Editing a minibinder against a Eubacteriales NADH dehydrogenase

A tyrosine on a helix marks this site on NADH dehydrogenase from Eubacteriales, with a loop phenylalanine nearby. The binder has 72 residues and meets the site with the first and third of its helices. Every structure and change in binding described here is computed, and none is measured.

Target, possibly a single domain: MVVKVCVGSACYVKGSHKVINRIKELIELNNLKDKVELKAAFCLGHCTNAVSVEIDETDIFGVDFNNVDEFFNTYIKKKVE

Starting binder: SNYYRMAAELAEIVIEYEEDEEVAKKRRKVLDEIKEIAKKLEEVGYEDEELRRKFDEKMVEDANIYIDFLNQ

A model of the two together, with the target as the first chain:
């Protein structure tokens, strides 16, 4: 599974570095380093007040510090376990 | 939009807290380019699509430096 976090100017101001750090932490806590690859990207085409996150070049989600744990559990952890 | 200046200022703060000397050195090189592009966008206008793209590409370059380090 490839997870891309948008770090374009707008998303960066919304907290991309916090989203990246928390997702990386959750990958480690759940022992998913061999199943999930985290990458940075821009221009994902998602207009929200949140950070754009793309899964496997298909699904795009709005993620922020308040929902990142629920997002991870629902769309990353459950899909690779 | 003013997101470019704001993103460059936040990136500088984030990079200042980088504890690994090798990572910080690499990220500072990219940060210098990010700051220069942000300054150019303020001078020539935010409608310059090539400068906006270059800024975002440099932001990805910086982010991948610390993501790659975390994957070691």
């Amino acid at each position: 599974m490839v997870v891309k976090v948008c770090v374009g100017s707008a998303c960066y101001v919304k907290g991309s570095h916090k989203v990246i750090n928390r997702i990386k932490e959750l990958i480690e806590l759940n022992n998913l380093k061999d199943k999930v690859e985290l990458k940075a990207a821009f221009c994902l085409g998602h207009c929200t007040n949140a950070v754009s996150v793309e899964i496997d070049e298909t699904d795009i989600f709005g993620v922020d510090f308040n929902n990142v744990d629920e997002f991870f559990n629902t769309y990353i952890k459950k899909k690779v376990e | 939009s003013n997101y470019y200046r704001m993103a460059a200022e936040l990136a500088e703060i984030v990079i200042e807290y980088e504890e690994d000397e090798e990572v910080a050195k690499k990220r500072r090189k990219v940060l210098d380019e990010i700051k220069e592009i942000a300054k150019k966008l303020e001078e020539v206008g935010y409608e310059d699509e090539e400068l906006r793209r270059k800024f975002d590409e440099k932001m990805v370059e910086d982010a991948n430096i610390y993501i790659d380090f975390l994957n070691q």

Target residues are always marked as such, as in target Tyr12; all others belong to the binder. Each round is compared with the working design, the best so far, and its edits are dropped unless said to be kept.

Round 1. Ala7→Leu/Arg53→Val would impair recognition of the target. True? Prediction: true, severely. No reliable bound structure emerges. Ala7 in helix 1 had rested against target Ser9 and Tyr12, and Arg53 in helix 3 against target Phe42. Leucine may crowd a space that suits alanine, though neither edit is tested alone.

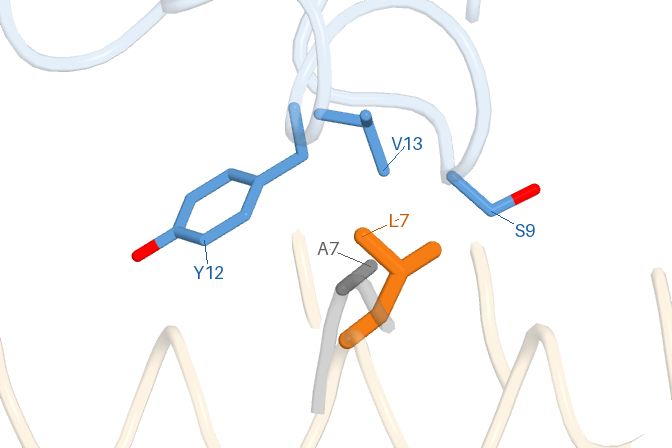
Ala7→Leu beside target Ser9, Tyr12 and Val13, with the old side chain gray, the new one orange and the target's residues blue. Here and below, any dashes link polar atoms that lie close in one sampled model; some don't hold up in repeat predictions, and the text doesn't count them.

Round 2. Would Met59→Phe/Leu70→Asp hurt how this binder sticks? Prediction: yes, it should hurt. In helix 3, Phe59 keeps methionine's contact with target Tyr12 but loses target Val7, perhaps because a rigid ring adapts less well. The short Asp70 gives up leucine's packing on target Lys24. Asp56 and Tyr66 gain hydrogen bonds, but helix 1 loses some packing.

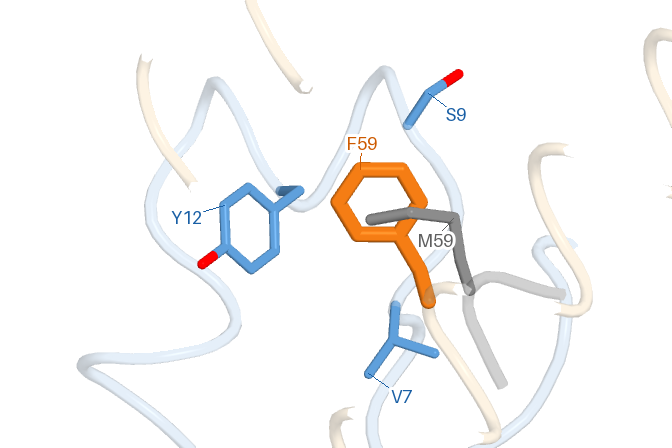
Met59→Phe with target Val7, Ser9 and Tyr12.

Round 3. True or false: Leu10→Ser/Arg53→Ala/Met59→Arg would cost some binding. Prediction: true, a great deal. The binder cannot be placed with confidence. Leu10 in helix 1 and Met59 had both lain against target Tyr12, and Arg53 against target Phe42. Shrinking side chains and adding a charge probably spoils this nonpolar packing.

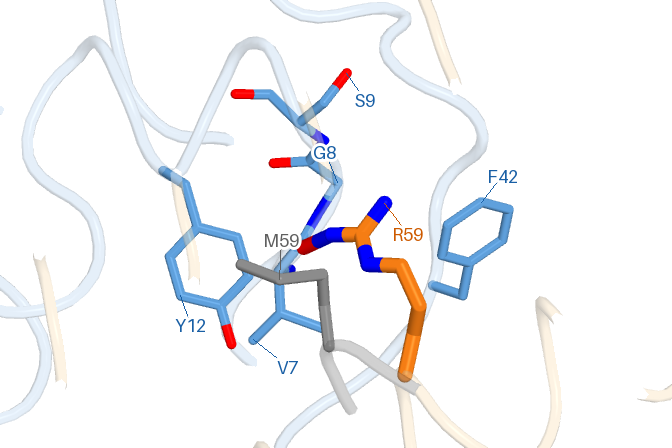
Met59→Arg with target Val7, Tyr12 and Phe42.

Round 4. Is Tyr4→Arg/Leu70→Gln bad news for binding? Prediction: yes, binding suffers. Gln70 still touches target Lys24, but Arg4 in helix 1 loses tyrosine's contact with target Ser9. Tyr3 and Met6 also leave target Val13, suggesting that the start of the helix sits differently.

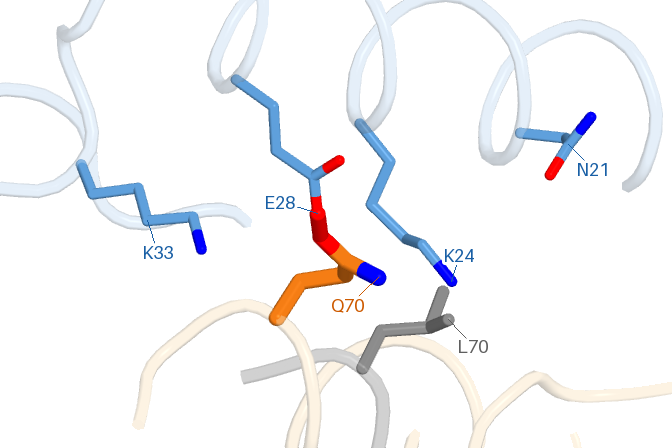
Leu70→Gln with target Asn21, Lys24, Glu28 and Lys33.

Round 5. Is the effect of Glu9→Arg/Glu49→Phe on affinity positive, negative or null? Prediction: positive, and both edits are kept. Neither position 9 in helix 1 nor position 49 in helix 3 touches the target consistently, before or after, so the contacts do not explain the gain.

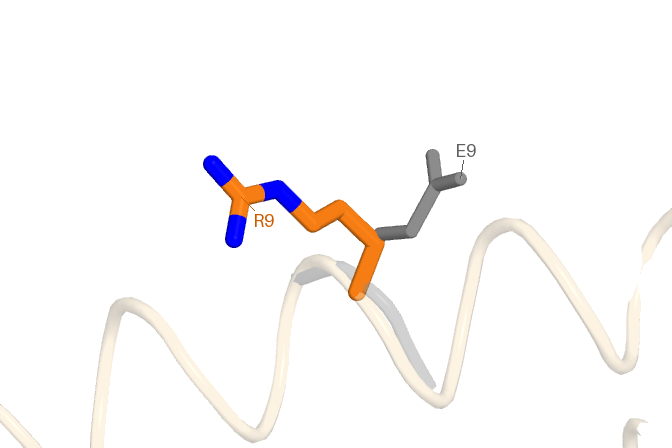
Glu9→Arg, with no target residue near enough to draw.

Round 6. Val14→Ser/Val44→Thr would impair recognition. True? Prediction: true, recognition weakens. In helix 1, Ser14 meets target His17 as valine did, while position 44 in helix 2 stays off the interface. Tyr66 loses its packing and hydrogen bond with target Asn21, which may matter more than the contacts gained elsewhere.

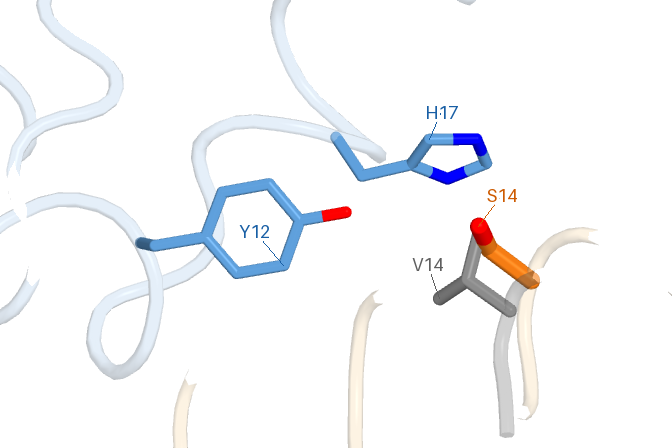
Val14→Ser with target Tyr12 and His17.

Round 7. Would Tyr4→Asp/Leu70→Tyr loosen the binder's hold? Prediction: yes, badly. No dependable complex results. Tyr4 had touched target Ser9, and Leu70 target Lys24. Both charged replacements for Tyr4 accompany losses, hinting that its ring is useful, but position 70 changes each time too.

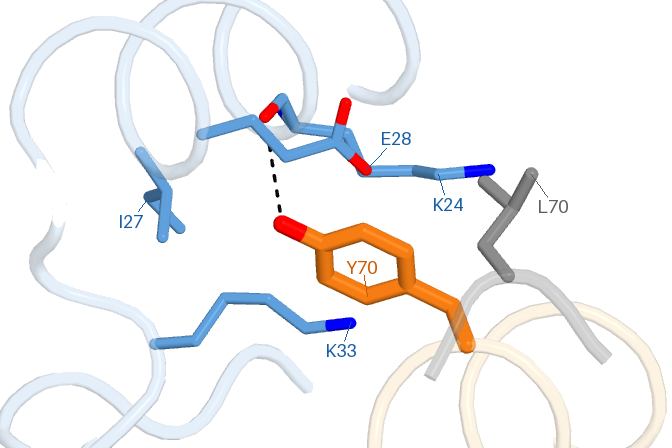
Leu70→Tyr with target Lys24, Ile27, Glu28 and Lys33.

Round 8. True or false: Ala7→His/Asp56→Tyr would cost some binding. Prediction: true, and the loss is large. The binder's placement becomes uncertain. Asp56 in helix 3 had touched target Phe42 and hydrogen-bonded to the backbone of target Ser9. Tyrosine probably cannot reproduce that bond, and histidine may overfill alanine's place beside target Ser9 and Tyr12.

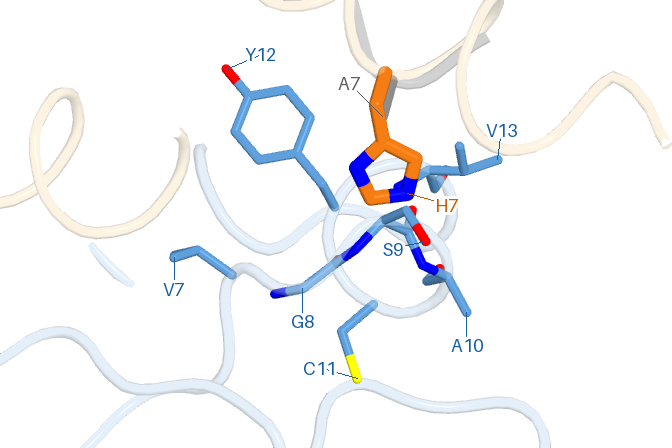
Ala7→His laid onto the earlier design's pose, with target Ser9, Tyr12 and their neighbors.

Round 9. Is Tyr3→Gln/Leu70→Glu bad news for binding? Prediction: no, it is roughly neutral. Gln3 in helix 1 loses tyrosine's contact with target Val13 but adds a hydrogen bond to target Ser9. Glu70 forms a salt bridge with target Lys24, yet lies near the like charge of target Glu28. Gains and losses plausibly cancel.

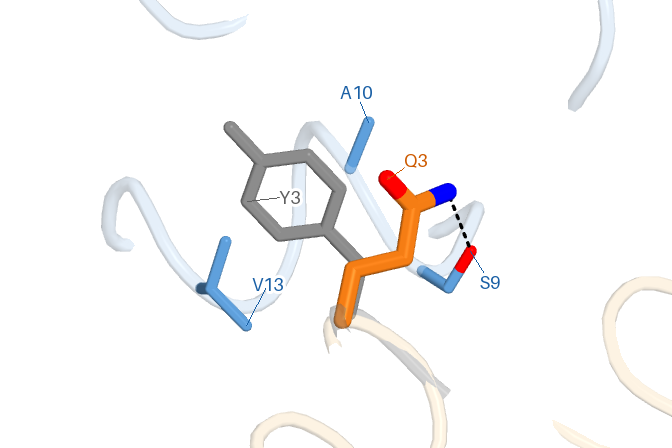
Tyr3→Gln with target Ser9, Ala10 and Val13.

Round 10. Is the effect of Met59→Phe/Ile67→Glu/Leu70→Glu on affinity positive, negative or null? Prediction: strongly negative. No trustworthy arrangement is found. Ile67 in helix 3 had nestled against target Ile20, Leu38, Lys39 and Ala40. Burying a carboxylate on that largely nonpolar patch is probably costly, though the other edits may contribute.

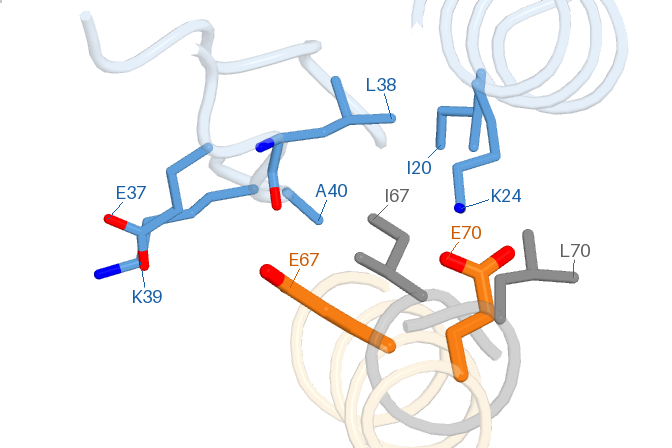
Ile67→Glu/Leu70→Glu laid onto the earlier design's pose, with target Ile20, Lys24, Leu38 and Ala40.

Round 11. Leu10→Phe/Met59→Phe would impair recognition. True? Prediction: true, greatly. The bound structure is left in doubt. Both original side chains had pressed on target Tyr12, with Met59 also reaching target Val7. The replacements remain hydrophobic, so their size and shape are the likelier trouble.

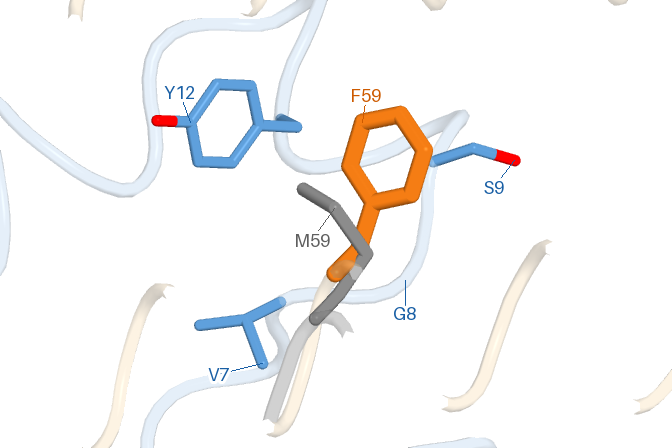
Met59→Phe with target Val7, Gly8, Ser9 and Tyr12.

Round 12. Would Tyr3→Phe/Met59→Phe/Val60→Ala hurt binding? Prediction: yes, severely. The binder finds no convincing seat. Val60 in helix 3 had fitted among target Val7, Ala40, Ala41 and Phe42, where alanine may leave a gap. That effect cannot be separated from replacing Met59 or removing the Tyr3 hydroxyl.

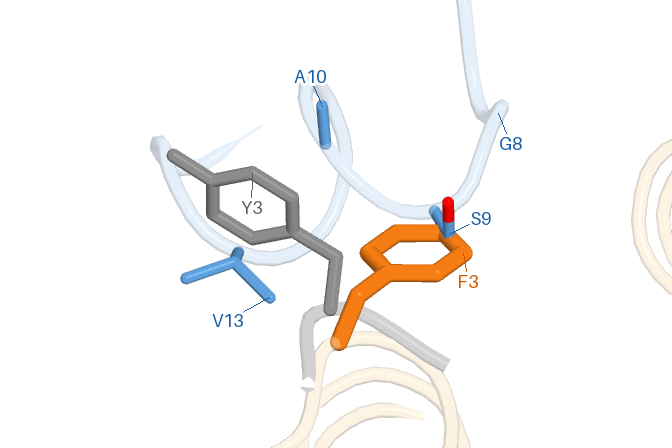
Tyr3→Phe laid onto the earlier design's pose, with target Ser9, Ala10 and Val13.

Round 13. True or false: Asp56→Thr/Val60→Tyr would cost some binding. Prediction: true, much is lost. No reliable complex emerges. Both original residues had touched target Phe42. Threonine may miss aspartate's bond to the backbone of target Ser9, and tyrosine may be too large where alanine seemed too small.

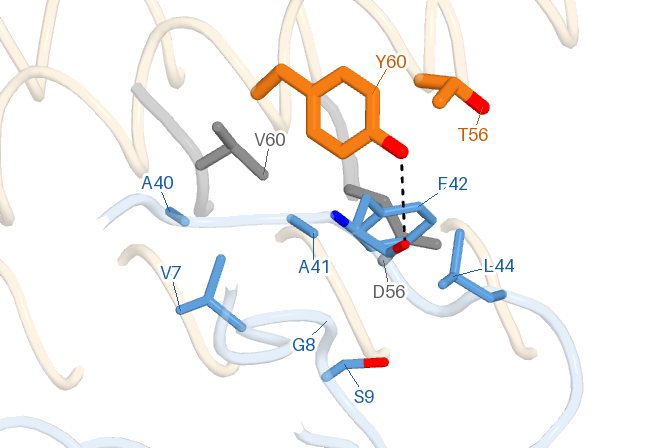
Asp56→Thr/Val60→Tyr with target Val7, Ser9, Ala40 and Phe42.

Round 14. Is Val14→Pro/Tyr17→Glu bad news for binding? Prediction: yes, very bad. Pro14 loses valine's contact with target His17, while position 17 has no lasting contact either way. Arg53 also leaves target Phe42, and Met59 target Val7. Proline lacks a backbone amide hydrogen and may distort helix 1.

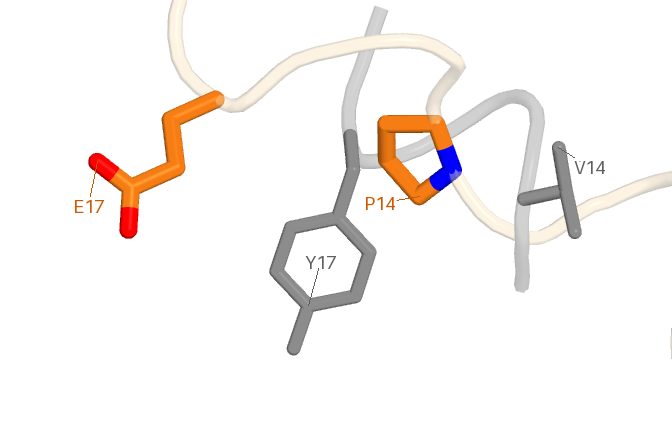
Val14→Pro/Tyr17→Glu, with the old binder laid onto the new pose and no target residue near enough to draw.

Round 15. Is the effect of Tyr3→Pro/Val14→Ser on affinity positive, negative or null? Prediction: negative. Tyr3 had covered target Ser9, Ala10 and Val13, whereas the compact proline reaches only the serine. Ser14 stays against target His17, but Tyr66 parts from target Asn21. Either loss could contribute.

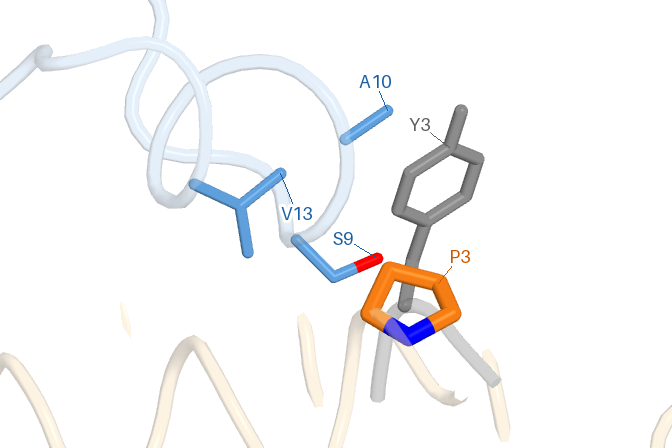
Tyr3→Pro with target Ser9, Ala10 and Val13.

Round 16. Ile67→Val/Asn71→Gln would impair recognition. True? Prediction: not true; it stays about steady. The smaller Val67 retains target Leu38 but loses target Ile20, Lys39 and Ala40. At the end of helix 3, Asn71 had only grazed target Lys24; the longer glutamine packs against target Leu38 and hydrogen-bonds to its backbone, perhaps compensating.

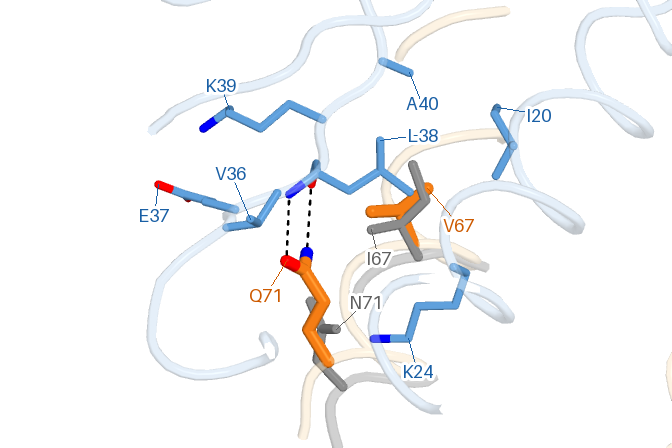
Ile67→Val/Asn71→Gln with target Ile20, Lys24, Leu38 and Ala40.

Round 17. Would Val14→Ser/Tyr17→Glu/Glu18→Gln hurt how the binder sticks? Prediction: no, it should help, and all three edits are kept. Ser14 maintains contact with target His17, Leu10 gains target Val13, and position 17 and loop position 18 remain off the interface. The contacts explain little. Since Ser14 and Glu17 each appeared in losing variants, the benefit may come from Gln18 or from the combination.

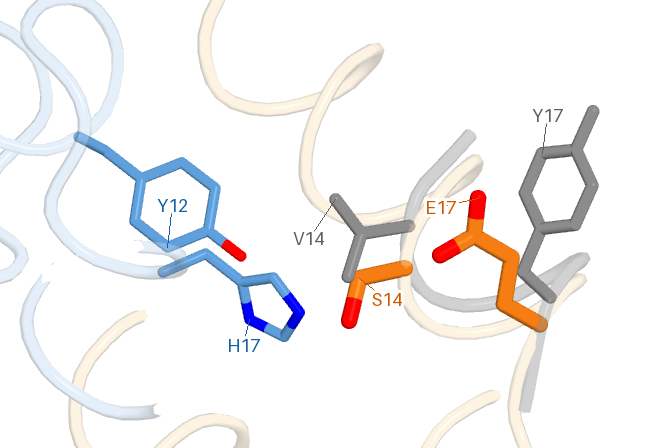
Val14→Ser/Tyr17→Glu with target Tyr12 and His17.

Round 18. True or false: Ser14→Thr/Glu50→Lys would cost some binding. Prediction: false; binding improves, and both edits are kept. Thr14 meets target His17 as serine did, and position 50 in helix 3 has no regular contact before or after. Threonine's extra methyl or the charge reversal might help, but the contacts do not settle it.

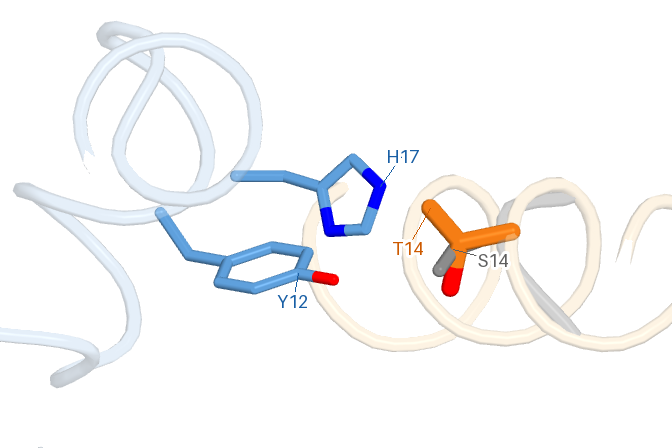
Ser14→Thr with target Tyr12 and His17.

Round 19. Is Leu10→Val/Asn71→Thr bad news for binding? Prediction: yes, binding falls sharply. Val10 holds target Tyr12 but loses target Val13, and Thr71 touches target Lys24 without asparagine's hydrogen bond. The shorter side chains probably lack reach. Asn64 and Tyr66 also lose their hydrogen bonds to target Ala40 and Asn21, respectively.

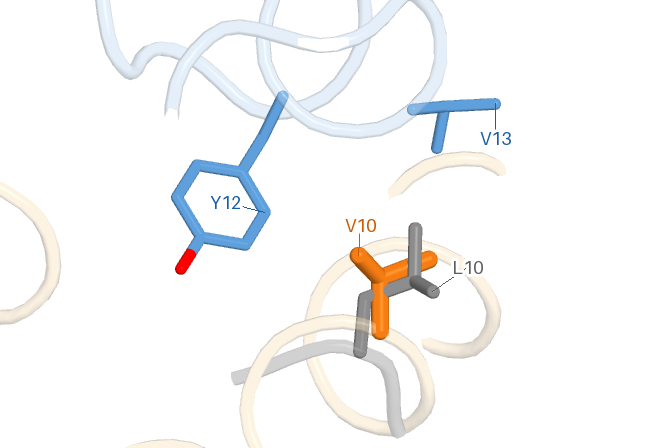
Leu10→Val with target Tyr12 and Val13.

The best design comes from round 18 and is predicted to bind far better than the start, with a confidently modelled interface. It carries Glu9→Arg/Val14→Thr/Tyr17→Glu/Glu18→Gln/Glu49→Phe/Glu50→Lys.

Final binder: SNYYRMAARLAEITIEEQEDEEVAKKRRKVLDEIKEIAKKLEEVGYEDFKLRRKFDEKMVEDANIYIDFLNQ

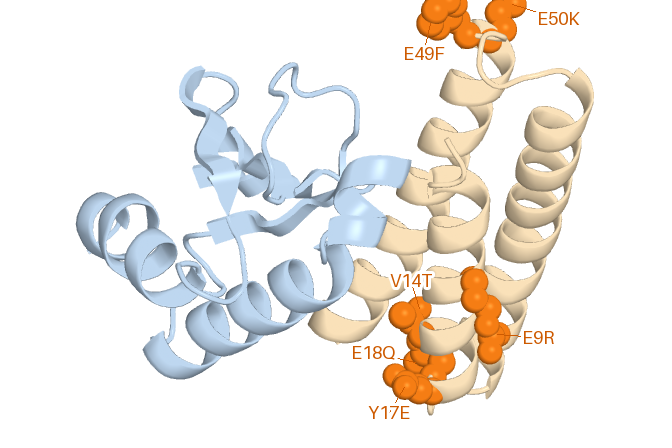
The final complex, with the target pale blue, the binder pale orange and side chains that differ from the start as orange spheres.

What does this target want from a binder? The predictions favor a closely fitted nonpolar center: small Ala7, aliphatic Leu10 and flexible Met59 around target Tyr12, medium-sized Val60 between target Val7 and Phe42, and hydrophobic Ile67 by target Ile20 and Leu38. Around it, they favor Asp56 and Asn64 bonding to the target backbone, Tyr66 and Asn71 bonding to target Asn21 and Lys24, and Tyr3 and Tyr4 against target Ser9. Paired changes to Gln3 and Glu70, or to Val67 and Gln71, appear tolerated.

The predictions disfavor added bulk at positions 7, 10, 56 and 60, shrinkage at 10 and 60, a ring at 59, charge at 4, 59 and 67, and proline in helix 1. Because edits always come in groups, these preferences are inferences. The predicted gains come from preserving the center while changing position 14 at its edge and residues outside the interface.